The starting design is an antibody Fv, made of heavy chain (HC) and light chain (LC) variable domains, set against a bacterial polyhydroxyalkanoic acid synthase.

Target sequence: MHIQVPYKHSKDKLDAYNKTKSIITSDYFNQWDVEVEIECAEEHPRIIVQGSGFRLQVNFEETSCEAYLELGLKYKLFQGIIEKKITNELSRKL

Starting design: VH: EVQLVESGGGLVQPGGSLRLSCAASGFIFTKHLMHWVRQAPGKGLEWVASINLNDGSTSYADSVKGRFTISADTSKNTAYLQMNSLRAEDTAVYYCARSPLEIESSTGILLEKMDYWGQGTLVTVSS VL: DIQMTQSPSSLSASVGDRVTITCRASQSVRSKLAWYQQKPGKAPKLLIYSASYLQSGVPSRFSGSRSGTDFTLTISSLQPEDFATYYCQQQYTEVYTFGQGTKVEIK

Modelled complex:
Amino acid sequence: MHIQVPYKHSKDKLDAYNKTKSIITSDYFNQWDVEVEIECAEEHPRIIVQGSGFRLQVNFEETSCEAYLELGLKYKLFQGIIEKKITNELSRKL
Amino acid sequence: EVQLVESGGGLVQPGGSLRLSCAASGFIFTKHLMHWVRQAPGKGLEWVASINLNDGSTSYADSVKGRFTISADTSKNTAYLQMNSLRAEDTAVYYCARSPLEIESSTGILLEKMDYWGQGTLVTVSS
Amino acid sequence: DIQMTQSPSSLSASVGDRVTITCRASQSVRSKLAWYQQKPGKAPKLLIYSASYLQSGVPSRFSGSRSGTDFTLTISSLQPEDFATYYCQQQYTEVYTFGQGTKVEIK
């Protein structure tokens, strides 16, 4: 699944990356009762979140962030809800 | 009123094949996972395979990968386990069990439980 | 794969005893742990889900708790119908691993 969020409050892709990095932490995912591994790569910039049964990759492009969500066995029925939450969170900040 | 009825068990020679069925009723089939769980005589429970009844995605235990295929026919509310290249160690009672695909409304957390089980069907692999 | 180690493998107890069974996960499964009861010749029956929530229709003498990767099933006052084998199961990953079981027998 692919989500595109144009920047509205960010100066550039690095600014958007840094804002998202401050939001997407292990503490953020504790509210969902999941463990995640988070890879932040400033050189792209890109953030990858890997949990059991889901993977979120956020690529920060020139004018928008591009989020790619892979859902496994348990979460696929909730794709619409999850997509909406991701879109709303990013749109509000970026 | 939830019912799960396994069928298709029997005696089969090593290397043979068998197809199990799990007929379901009393719930919205496509809002669940279906699981196959087996139990060898005198032994514990072993998870075998699972299927998302909404989109057909699957997961398998390492011991059965490449030999077993879980599938479902939503028009018949039935899940299946195709078992190929059977071995003596596959001898077991095979249960189907369901799990709801629900988010707890108060927490937003995925509800996870195998809340209803069938009666089981015996598969015996012997020469 | 996450391994679930139950202890003890078996125990003997009398009606009225407090029984405690433990289950340890080889890595974090959060609260995604269930407990099942199985009587001979019967399918497993769900007792506890999400580590500590009692399934509908299960007597309140059953309870579950979690400390890190250690999980406990407690029967506060053992009844005659509670002599059975008990299994834990993690449901955190898509490889739904059971513990090996704990047999509770009449003393």
């Amino acid at each position: 699944m692919h989500i595109q969020v144009p920047y509205k409050h960010s100066k550039d892709k690095l600014d958007a990356y840094n804002k998202t990095k401050s939001i997407i932490t292990s503490d953020y995912f504790n509210q969902w009762d999941v463990e995640v591994e988070i890879e932040c790569a400033e050189e792209h910039p890109r953030i990858i979140v890997q949990g059991s049964g889901f993977r979120l990759q956020v690529n920060f492009e020139e004018t928008s962030c591009e989020a790619y969500l892979e859902l496994g066995l348990k979460y696929k029925l909730f794709q619409g809800i999850i997509e909406k939450k991701i879109t709303n969170e990013l749109s509000r900040k970026l | 009123e939830v019912q799960l009825v396994e069928s298709g068990g029997g005696l089969v020679q090593p290397g043979g094949s068998l197809r199990l069925s799990c007929a379901a009723s009393g719930f919205i089939f496509t809002k669940h996972l279906m699981h196959w769980v087996r139990q060898a005589p005198g032994k514990g429970l072993e998870w075998v395979a699972s299927i998302n009844l909404n989109d057909g995605s699957t997961s398998y235990a390492d011991s059965v990968k490449g030999r077993f295929t879980i599938s479902a026919d939503t028009s018949k509310n039935t899940a299946y386990l195709q078992m190929n290249s059977l071995r003596a160690e596959d001898t077991a009672v095979y249960y189907c069990a369901r799990s709801p695909l629900e988010i707890e409304s108060s927490t937003g957390i995925l509800l996870e439980k195998m809340d209803y089980w069938g009666q089981g069907t015996l598969v015996t692999v012997s020469s | 794969d996450i391994q679930m180690t139950q202890s003890p493998s078996s125990l003997s107890a009398s009606v009225g005893d407090r029984v405690t069974i433990t289950c340890r996960a080889s890595q974090s499964v959060r609260s995604k742990l269930a407990w099942y009861q199985q009587k001979p010749g019967k399918a497993p029956k769900l007792l506890i889900y999400s580590a500590s929530y009692l399934q509908s229709g299960v007597p309140s003498r059953f309870s579950g708790s979690r400390s890190g990767t250690d999980f406990t099933l407690t029967i506060s006052s053992l009844q005659p119908e509670d002599f059975a084998t008990y299994y834990c199961q993690q449901q955190y990953t898509e490889v739904y691993t059971f513990g090996q079981g704990t047999k509770v027998e009449i003393k």

Residues are numbered sequentially along each chain, not by an antibody convention, and those of the binder carry the prefix HC or LC. All structures and effects on binding described here are computed predictions, not measured results.

The Fv sits around the target loop that runs from Gly72 to Phe78. HC Leu33 and HC Asn52 meet target Leu73, while HC Asp55 forms a salt bridge with Lys76. CDR-H3 lays HC Leu101, Ile103 and Leu110 against target Phe78 and reaches Trp32 with HC Ile109. Target Lys74 lies between the chains, paired with HC Glu112 and hydrogen bonded to the backbone of CDR-L3. To one side, LC Arg30 forms salt bridges with target Asp33 and Glu35.

Each candidate is built from the working design, the best one so far, and is compared with it.

## Candidate 1: HC Ser57Thr

HC Ser57Thr is expected to raise affinity for the target. In CDR-H2, the serine only grazes target Leu73, whereas threonine rests against it. Threonine keeps the hydroxyl and adds a methyl group, which probably supplies a little more nonpolar surface for the leucine. The mutation enters the working design.

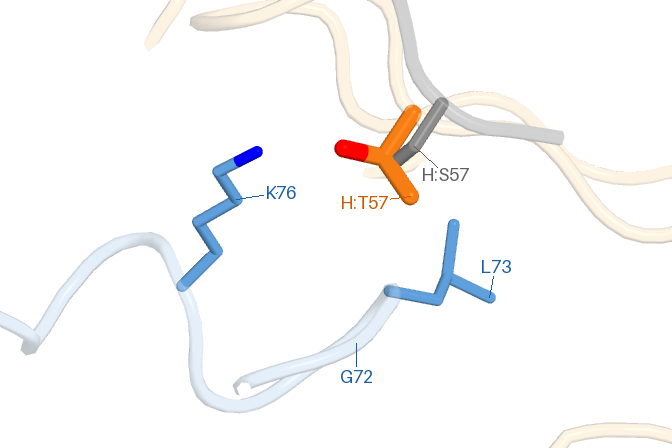
HC Ser57Thr beside target Gly72, Leu73 and Lys76, with the old side chain in gray, the new one in orange and target residues in blue. Only one of the repeated predictions is pictured each time, with dashes for its possible hydrogen bonds; the description keeps to bonds found in a majority of the models.

## Candidate 2: HC Glu112Ile

With HC Glu112Ile, predicted binding falls sharply. The CDR-H3 glutamate lies along target Lys74 and forms a salt bridge with it; with isoleucine, the complex cannot be reliably placed. A likely reason is that the lysine loses a countercharge and faces a hydrocarbon instead. Glutamate stays.

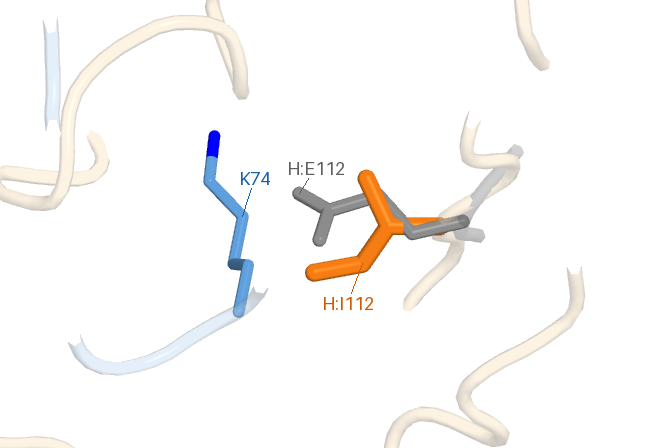
HC Glu112Ile with target Lys74.

## Candidate 3: HC Ile109Leu and HC Lys113Leu

The predicted affinity conferred by HC Ile109Leu with HC Lys113Leu trails far behind that of the working design. HC Ile109 contacts target Trp32 and Asp33, while HC Lys113 has no consistent partner on the target. No dependable binding arrangement emerges for the double mutant. Altered branching at one position or lost charge at the other could disturb CDR-H3, but the effects cannot be separated. Neither mutation is kept.

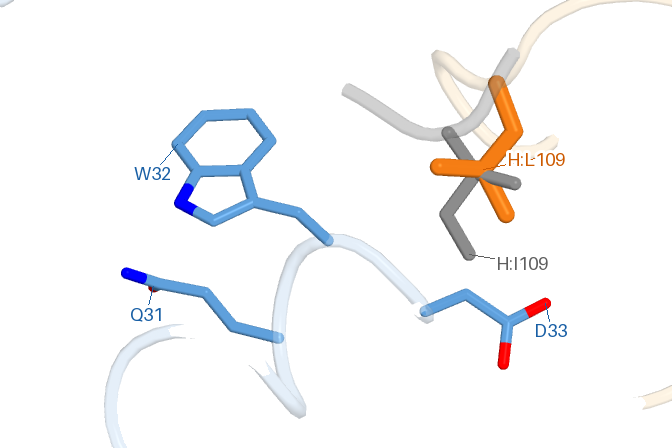
HC Ile109Leu with target Gln31, Trp32 and Asp33.

## Candidate 4: HC Leu33Ile and LC Lys32Thr

As a result of HC Leu33Ile and LC Lys32Thr, computed affinity decreases greatly. Beforehand, the CDR-H1 leucine sits against target Leu73, and the CDR-L1 lysine lightly touches Asp33. Afterward, the position of the Fv on the target is uncertain. One mutation reshapes a hydrophobic contact and the other removes a positive charge near an acid, so either or both may be responsible. Both are discarded.

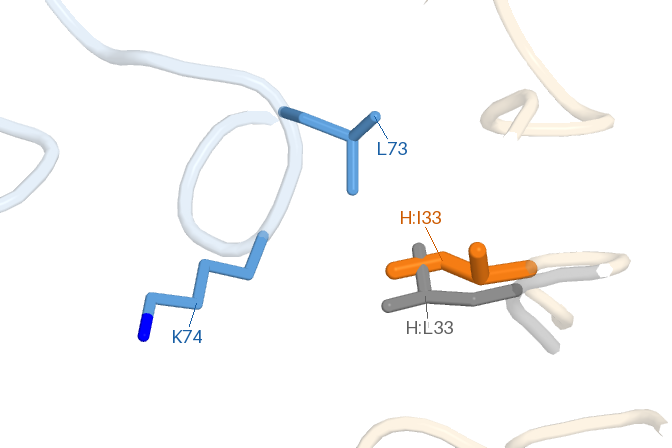
HC Leu33Ile with target Leu73 and Lys74.

## Candidate 5: HC Ile103Phe

The HC Ile103Phe variant is predicted to bind the target better. At this CDR-H3 position, isoleucine contacts only target Phe78. Phenylalanine retains that contact and extends to Trp32, Tyr75, Ile81 and Ile82. The backbone of HC Ser105 also gains a hydrogen bond to target Lys85, although HC Ile109 leaves Asp33.

These aromatic and aliphatic residues form a hydrophobic patch spanning the target's loop and helices. A broad nonpolar ring plausibly covers it more fully than isoleucine can. Phenylalanine is carried forward.

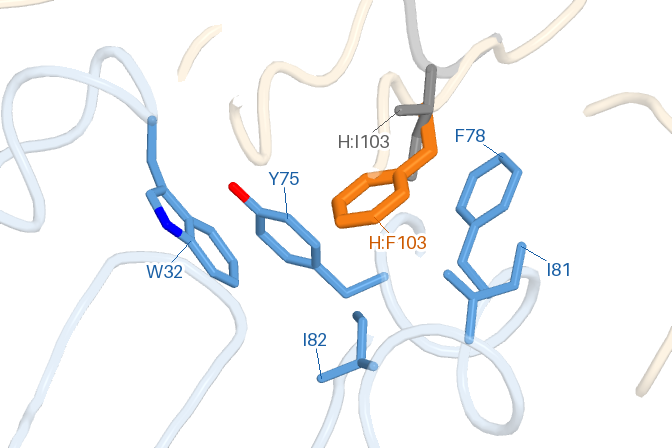
HC Ile103Phe among target Trp32, Tyr75, Phe78, Ile81 and Ile82.

## Candidate 6: HC Ser50Gly

According to the model, HC Ser50Gly probably leaves affinity about the same. Serine and glycine alike make only marginal contact with target Leu73 from this site in CDR-H2. Elsewhere, LC Tyr96 gains a hydrogen bond to target Lys74, and LC Tyr92 loses a backbone hydrogen bond to Ser52. The serine side chain seems to contribute little, but removing it offers no advantage, so the working design is unchanged.

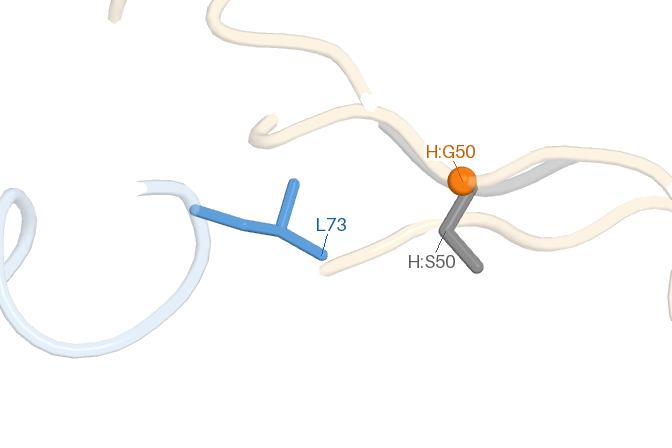
HC Ser50Gly with target Leu73.

## Candidate 7: LC Tyr96Asp

LC Tyr96Asp is expected to strengthen binding. The CDR-L3 tyrosine leans on target Lys74, whereas aspartate forms a salt bridge with it. HC Leu33 now touches that lysine as well, and HC Glu112 gives up its close packing there while keeping its salt bridge. A lysine enclosed by an interface loses access to water, and a second carboxylate probably compensates better than an aromatic ring does. Aspartate joins the working design.

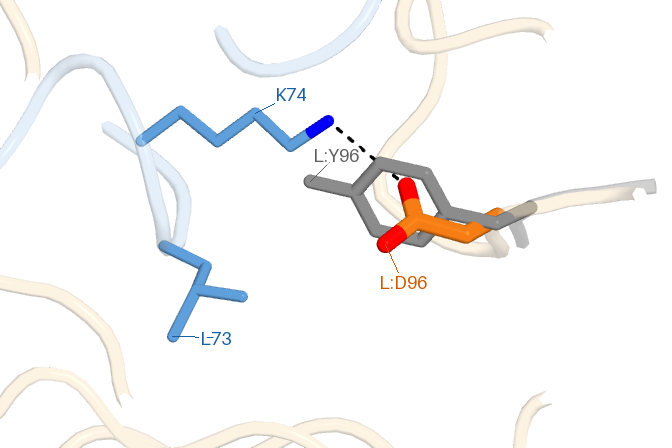
LC Tyr96Asp with target Leu73 and Lys74.

## Candidate 8: HC Gly108Tyr

If HC Gly108Tyr is introduced, modelled binding drops steeply. The CDR-H3 glycine just brushes target Trp32 and Lys85, and tyrosine makes fuller contact with both and with Ile81. However, HC Leu101 loses its contacts with target Lys74 and Phe78, and HC Asp55 no longer lies closely against Lys76. The added bulk appears to gain local contact at the expense of the wider fit. Glycine is retained.

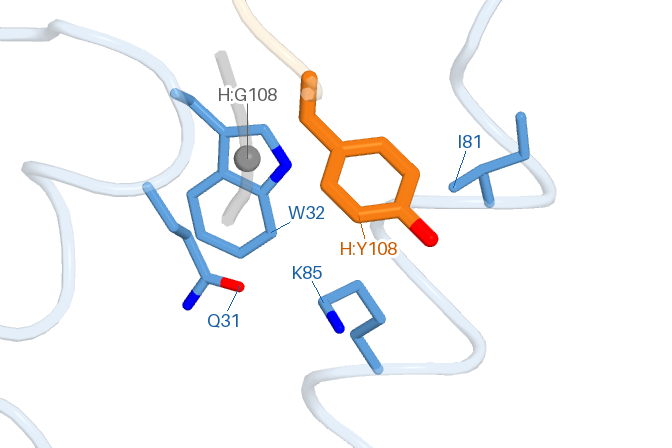
HC Gly108Tyr with target Gln31, Trp32, Ile81 and Lys85.

## Candidate 9: LC Ser28Arg

The predicted affinity conferred by LC Ser28Arg roughly equals that of the working design. In CDR-L1, serine touches target Glu35 and hydrogen bonds to it; arginine keeps the contact and substitutes a salt bridge. Since LC Arg30 already pairs with this glutamate, another flexible cation may be worth no more than the hydrogen bond it replaces. Serine remains.

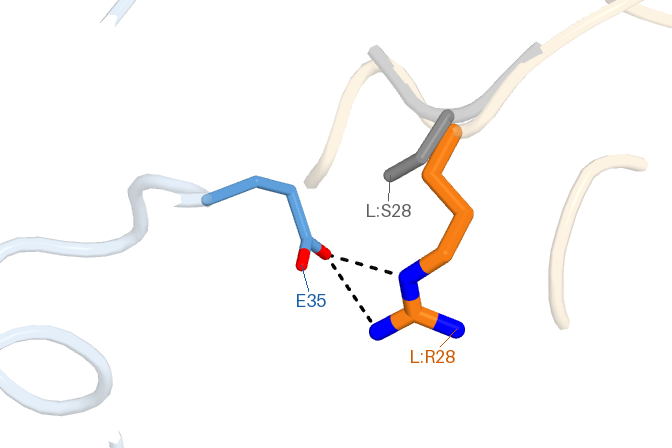
LC Ser28Arg with target Glu35.

## Candidate 10: LC Lys32Leu

As a result of LC Lys32Leu, computed affinity decreases markedly. The lysine makes only glancing contact with target Trp32 and Asp33, yet the leucine variant yields no trustworthy model of the complex. Those light contacts alone do not explain so large a loss. Positive charge near Asp33 may matter, which would also fit candidate 4, where threonine replaced this lysine alongside another mutation. Lysine stays.

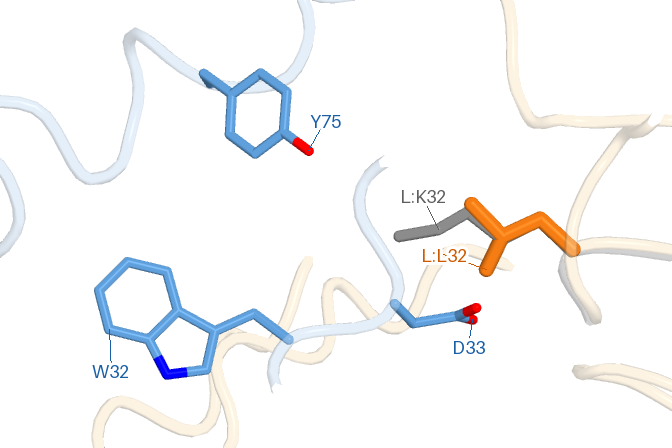
LC Lys32Leu with target Trp32, Asp33 and Tyr75.

## Candidate 11: LC Glu94Asp

The LC Glu94Asp variant is predicted to bind about as well as the working design. The CDR-L3 glutamate touches target Gly72 and Leu73 and hydrogen bonds to the backbone of Leu73. Aspartate, shorter by a methylene group, loses Gly72 but preserves the interactions with Leu73. Either acid apparently does the job, and glutamate is left in place.

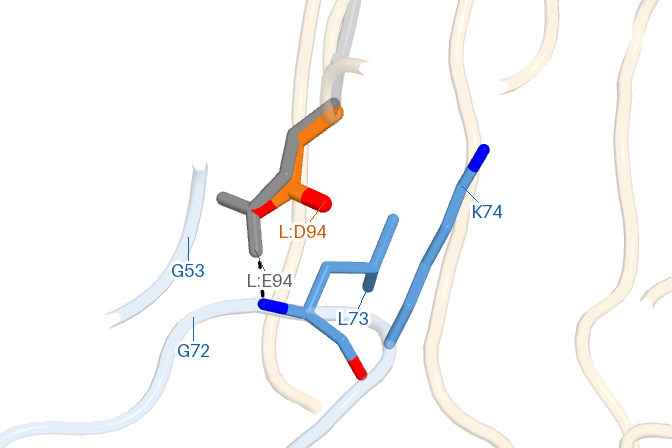
LC Glu94Asp with target Gly53, Gly72, Leu73 and Lys74.

## Candidate 12: HC Gly108Ile

According to the model, HC Gly108Ile probably lowers affinity a great deal. Isoleucine settles against target Trp32, which glycine only skims. Meanwhile, HC Phe103 loses Trp32 and Tyr75, and the backbone hydrogen bond from HC Ser105 to target Lys85 disappears.

Tyrosine and isoleucine thus both add contact here while disrupting it elsewhere. CDR-H3 may need the small size of glycine or its unusual backbone freedom. The mutation is rejected.

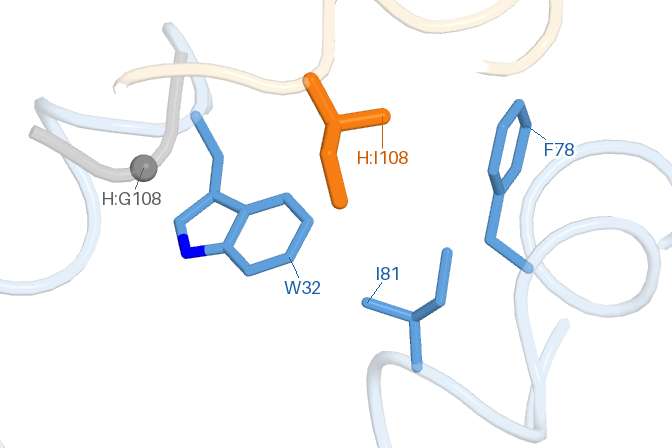
HC Gly108Ile with target Trp32, Phe78 and Ile81, showing the old binder superimposed on the new pose.

## Candidate 13: HC Phe103Tyr

HC Phe103Tyr is expected to weaken binding substantially. Of the hydrophobic patch covered by phenylalanine, tyrosine retains only target Phe78. HC Leu33 and HC Leu101 lose target Lys74, and HC Ser105 loses its bond to Lys85. New contacts form between HC Ile109 and target Asp33, HC Glu112 and Lys74, and LC Glu94 and Gly53, but evidently do not compensate.

The side chains differ by just a hydroxyl. That group needs both room and a hydrogen-bonding partner, and the patch probably accommodates it poorly. Phenylalanine is kept.

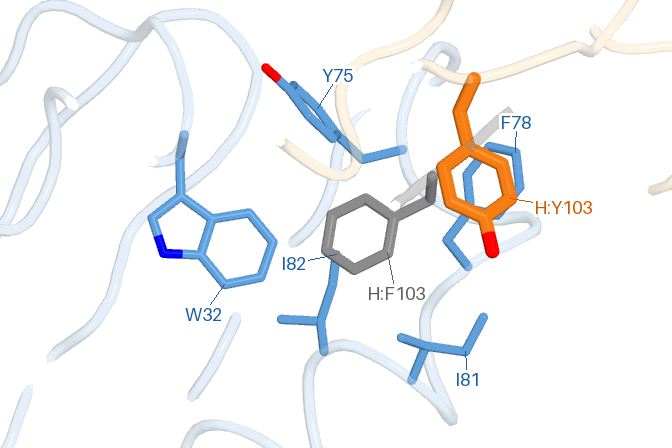
HC Phe103Tyr with target Trp32, Tyr75, Phe78, Ile81 and Ile82.

## Candidate 14: HC Ser105Ala

If HC Ser105Ala is introduced, predicted binding stays essentially level. This CDR-H3 residue hydrogen bonds to target Lys85 through its backbone, which alanine does just as serine does. The hydroxyl therefore appears dispensable. With no gain, the working design keeps serine.

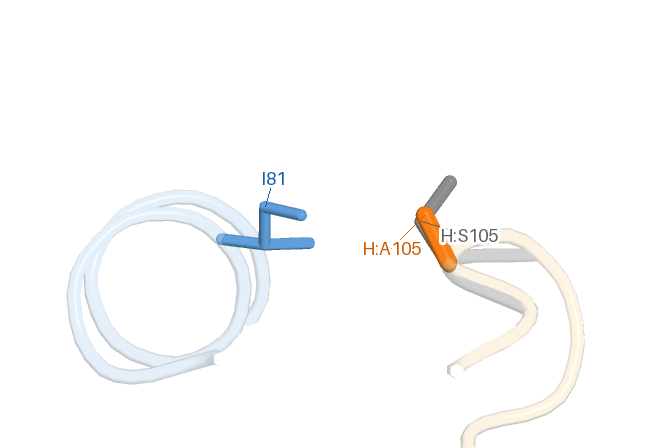
HC Ser105Ala with target Ile81.

## Candidate 15: LC Tyr92Arg and LC Thr93Gln

The computed affinity conferred by LC Tyr92Arg with LC Thr93Gln falls far short of that of the working design. In CDR-L3, the tyrosine lies against target Val34 and Ser52 and hydrogen bonds to the backbone of Glu35, while the threonine backbone bonds to Lys74. The double mutant has no reliably placed complex. Loss of the ring, or a shift in the backbone that holds Lys74, could be the cause, but neither mutation is tested alone. Both are dropped.

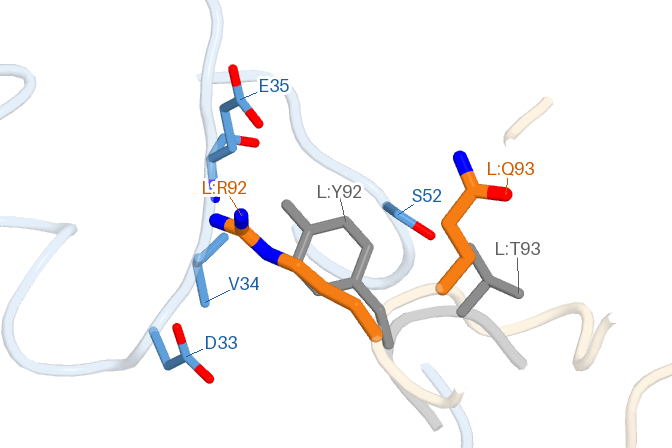
LC Tyr92Arg and LC Thr93Gln with target Asp33, Val34, Glu35 and Ser52.

## Candidate 16: HC Ser50Ile and HC Thr57Ser

As a result of HC Ser50Ile and HC Thr57Ser, predicted affinity increases. Isoleucine makes firm contact with target Leu73 where serine scarcely reached it. The restored HC Ser57 gives up threonine's closer contact and only grazes Leu73 and Lys76. HC Asp55 loses its packing against target Lys76, and LC Arg30 loses a hydrogen bond to the backbone of Val34.

Hydrophobic contact with Leu73 has in effect moved from one CDR-H2 position to another. This would fit the earlier gain from threonine and the neutral result with glycine, although the credit here belongs to the pair. Both mutations are adopted.

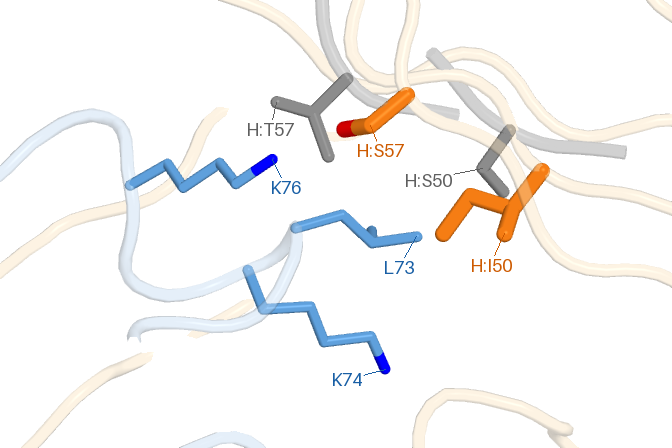
HC Thr57Ser and HC Ser50Ile with target Leu73, Lys74 and Lys76.

## The resulting design and what the target favors

Candidate 16 is the best design overall. It differs from the start by HC Ser50Ile, HC Ile103Phe and LC Tyr96Asp, with HC position 57 back at serine. It is predicted to bind far better than the starting Fv, and its interface is modelled with confidence.

Final design: VH: EVQLVESGGGLVQPGGSLRLSCAASGFIFTKHLMHWVRQAPGKGLEWVAIINLNDGSTSYADSVKGRFTISADTSKNTAYLQMNSLRAEDTAVYYCARSPLEFESSTGILLEKMDYWGQGTLVTVSS VL: DIQMTQSPSSLSASVGDRVTITCRASQSVRSKLAWYQQKPGKAPKLLIYSASYLQSGVPSRFSGSRSGTDFTLTISSLQPEDFATYYCQQQYTEVDTFGQGTKVEIK

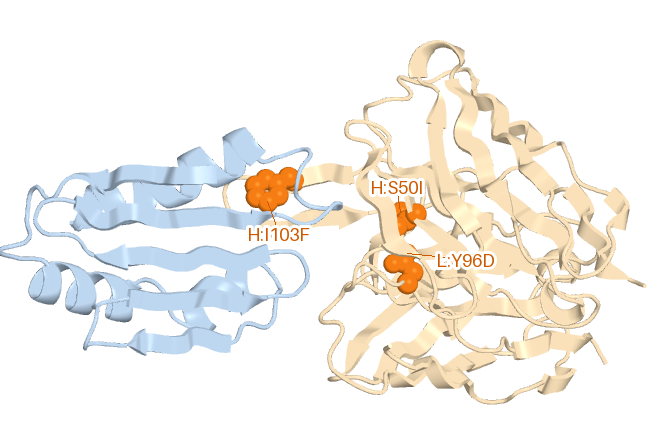
The whole final complex, with the target in pale blue, the binder in pale orange and side chains that differ from the start as orange spheres.

The predictions favor a binder that matches each part of the site chemically. Target Lys74 is best served by acids at HC 112 and LC 96, together with the CDR-L3 backbone. Target Leu73 favors nonpolar neighbors, supplied by HC Leu33 and Ile50. The patch around target Trp32, Phe78, Ile81 and Ile82 prefers phenylalanine at HC 103, supported by HC Leu101, Ile109 and Leu110. Target Asp33 and Glu35 suit the positive charges of LC Arg30 and LC Lys32, the latter forming a salt bridge with Asp33 in the final model.

The tested substitutions at LC 28, LC 94 and HC 105 make little predicted difference. The changes to avoid are a hydroxyl on the HC 103 ring, bulk in place of HC Gly108, and hydrophobic replacements for HC Glu112 or LC Lys32. LC Tyr92 and Thr93 are also safer left alone, though the evidence concerns them only as a pair.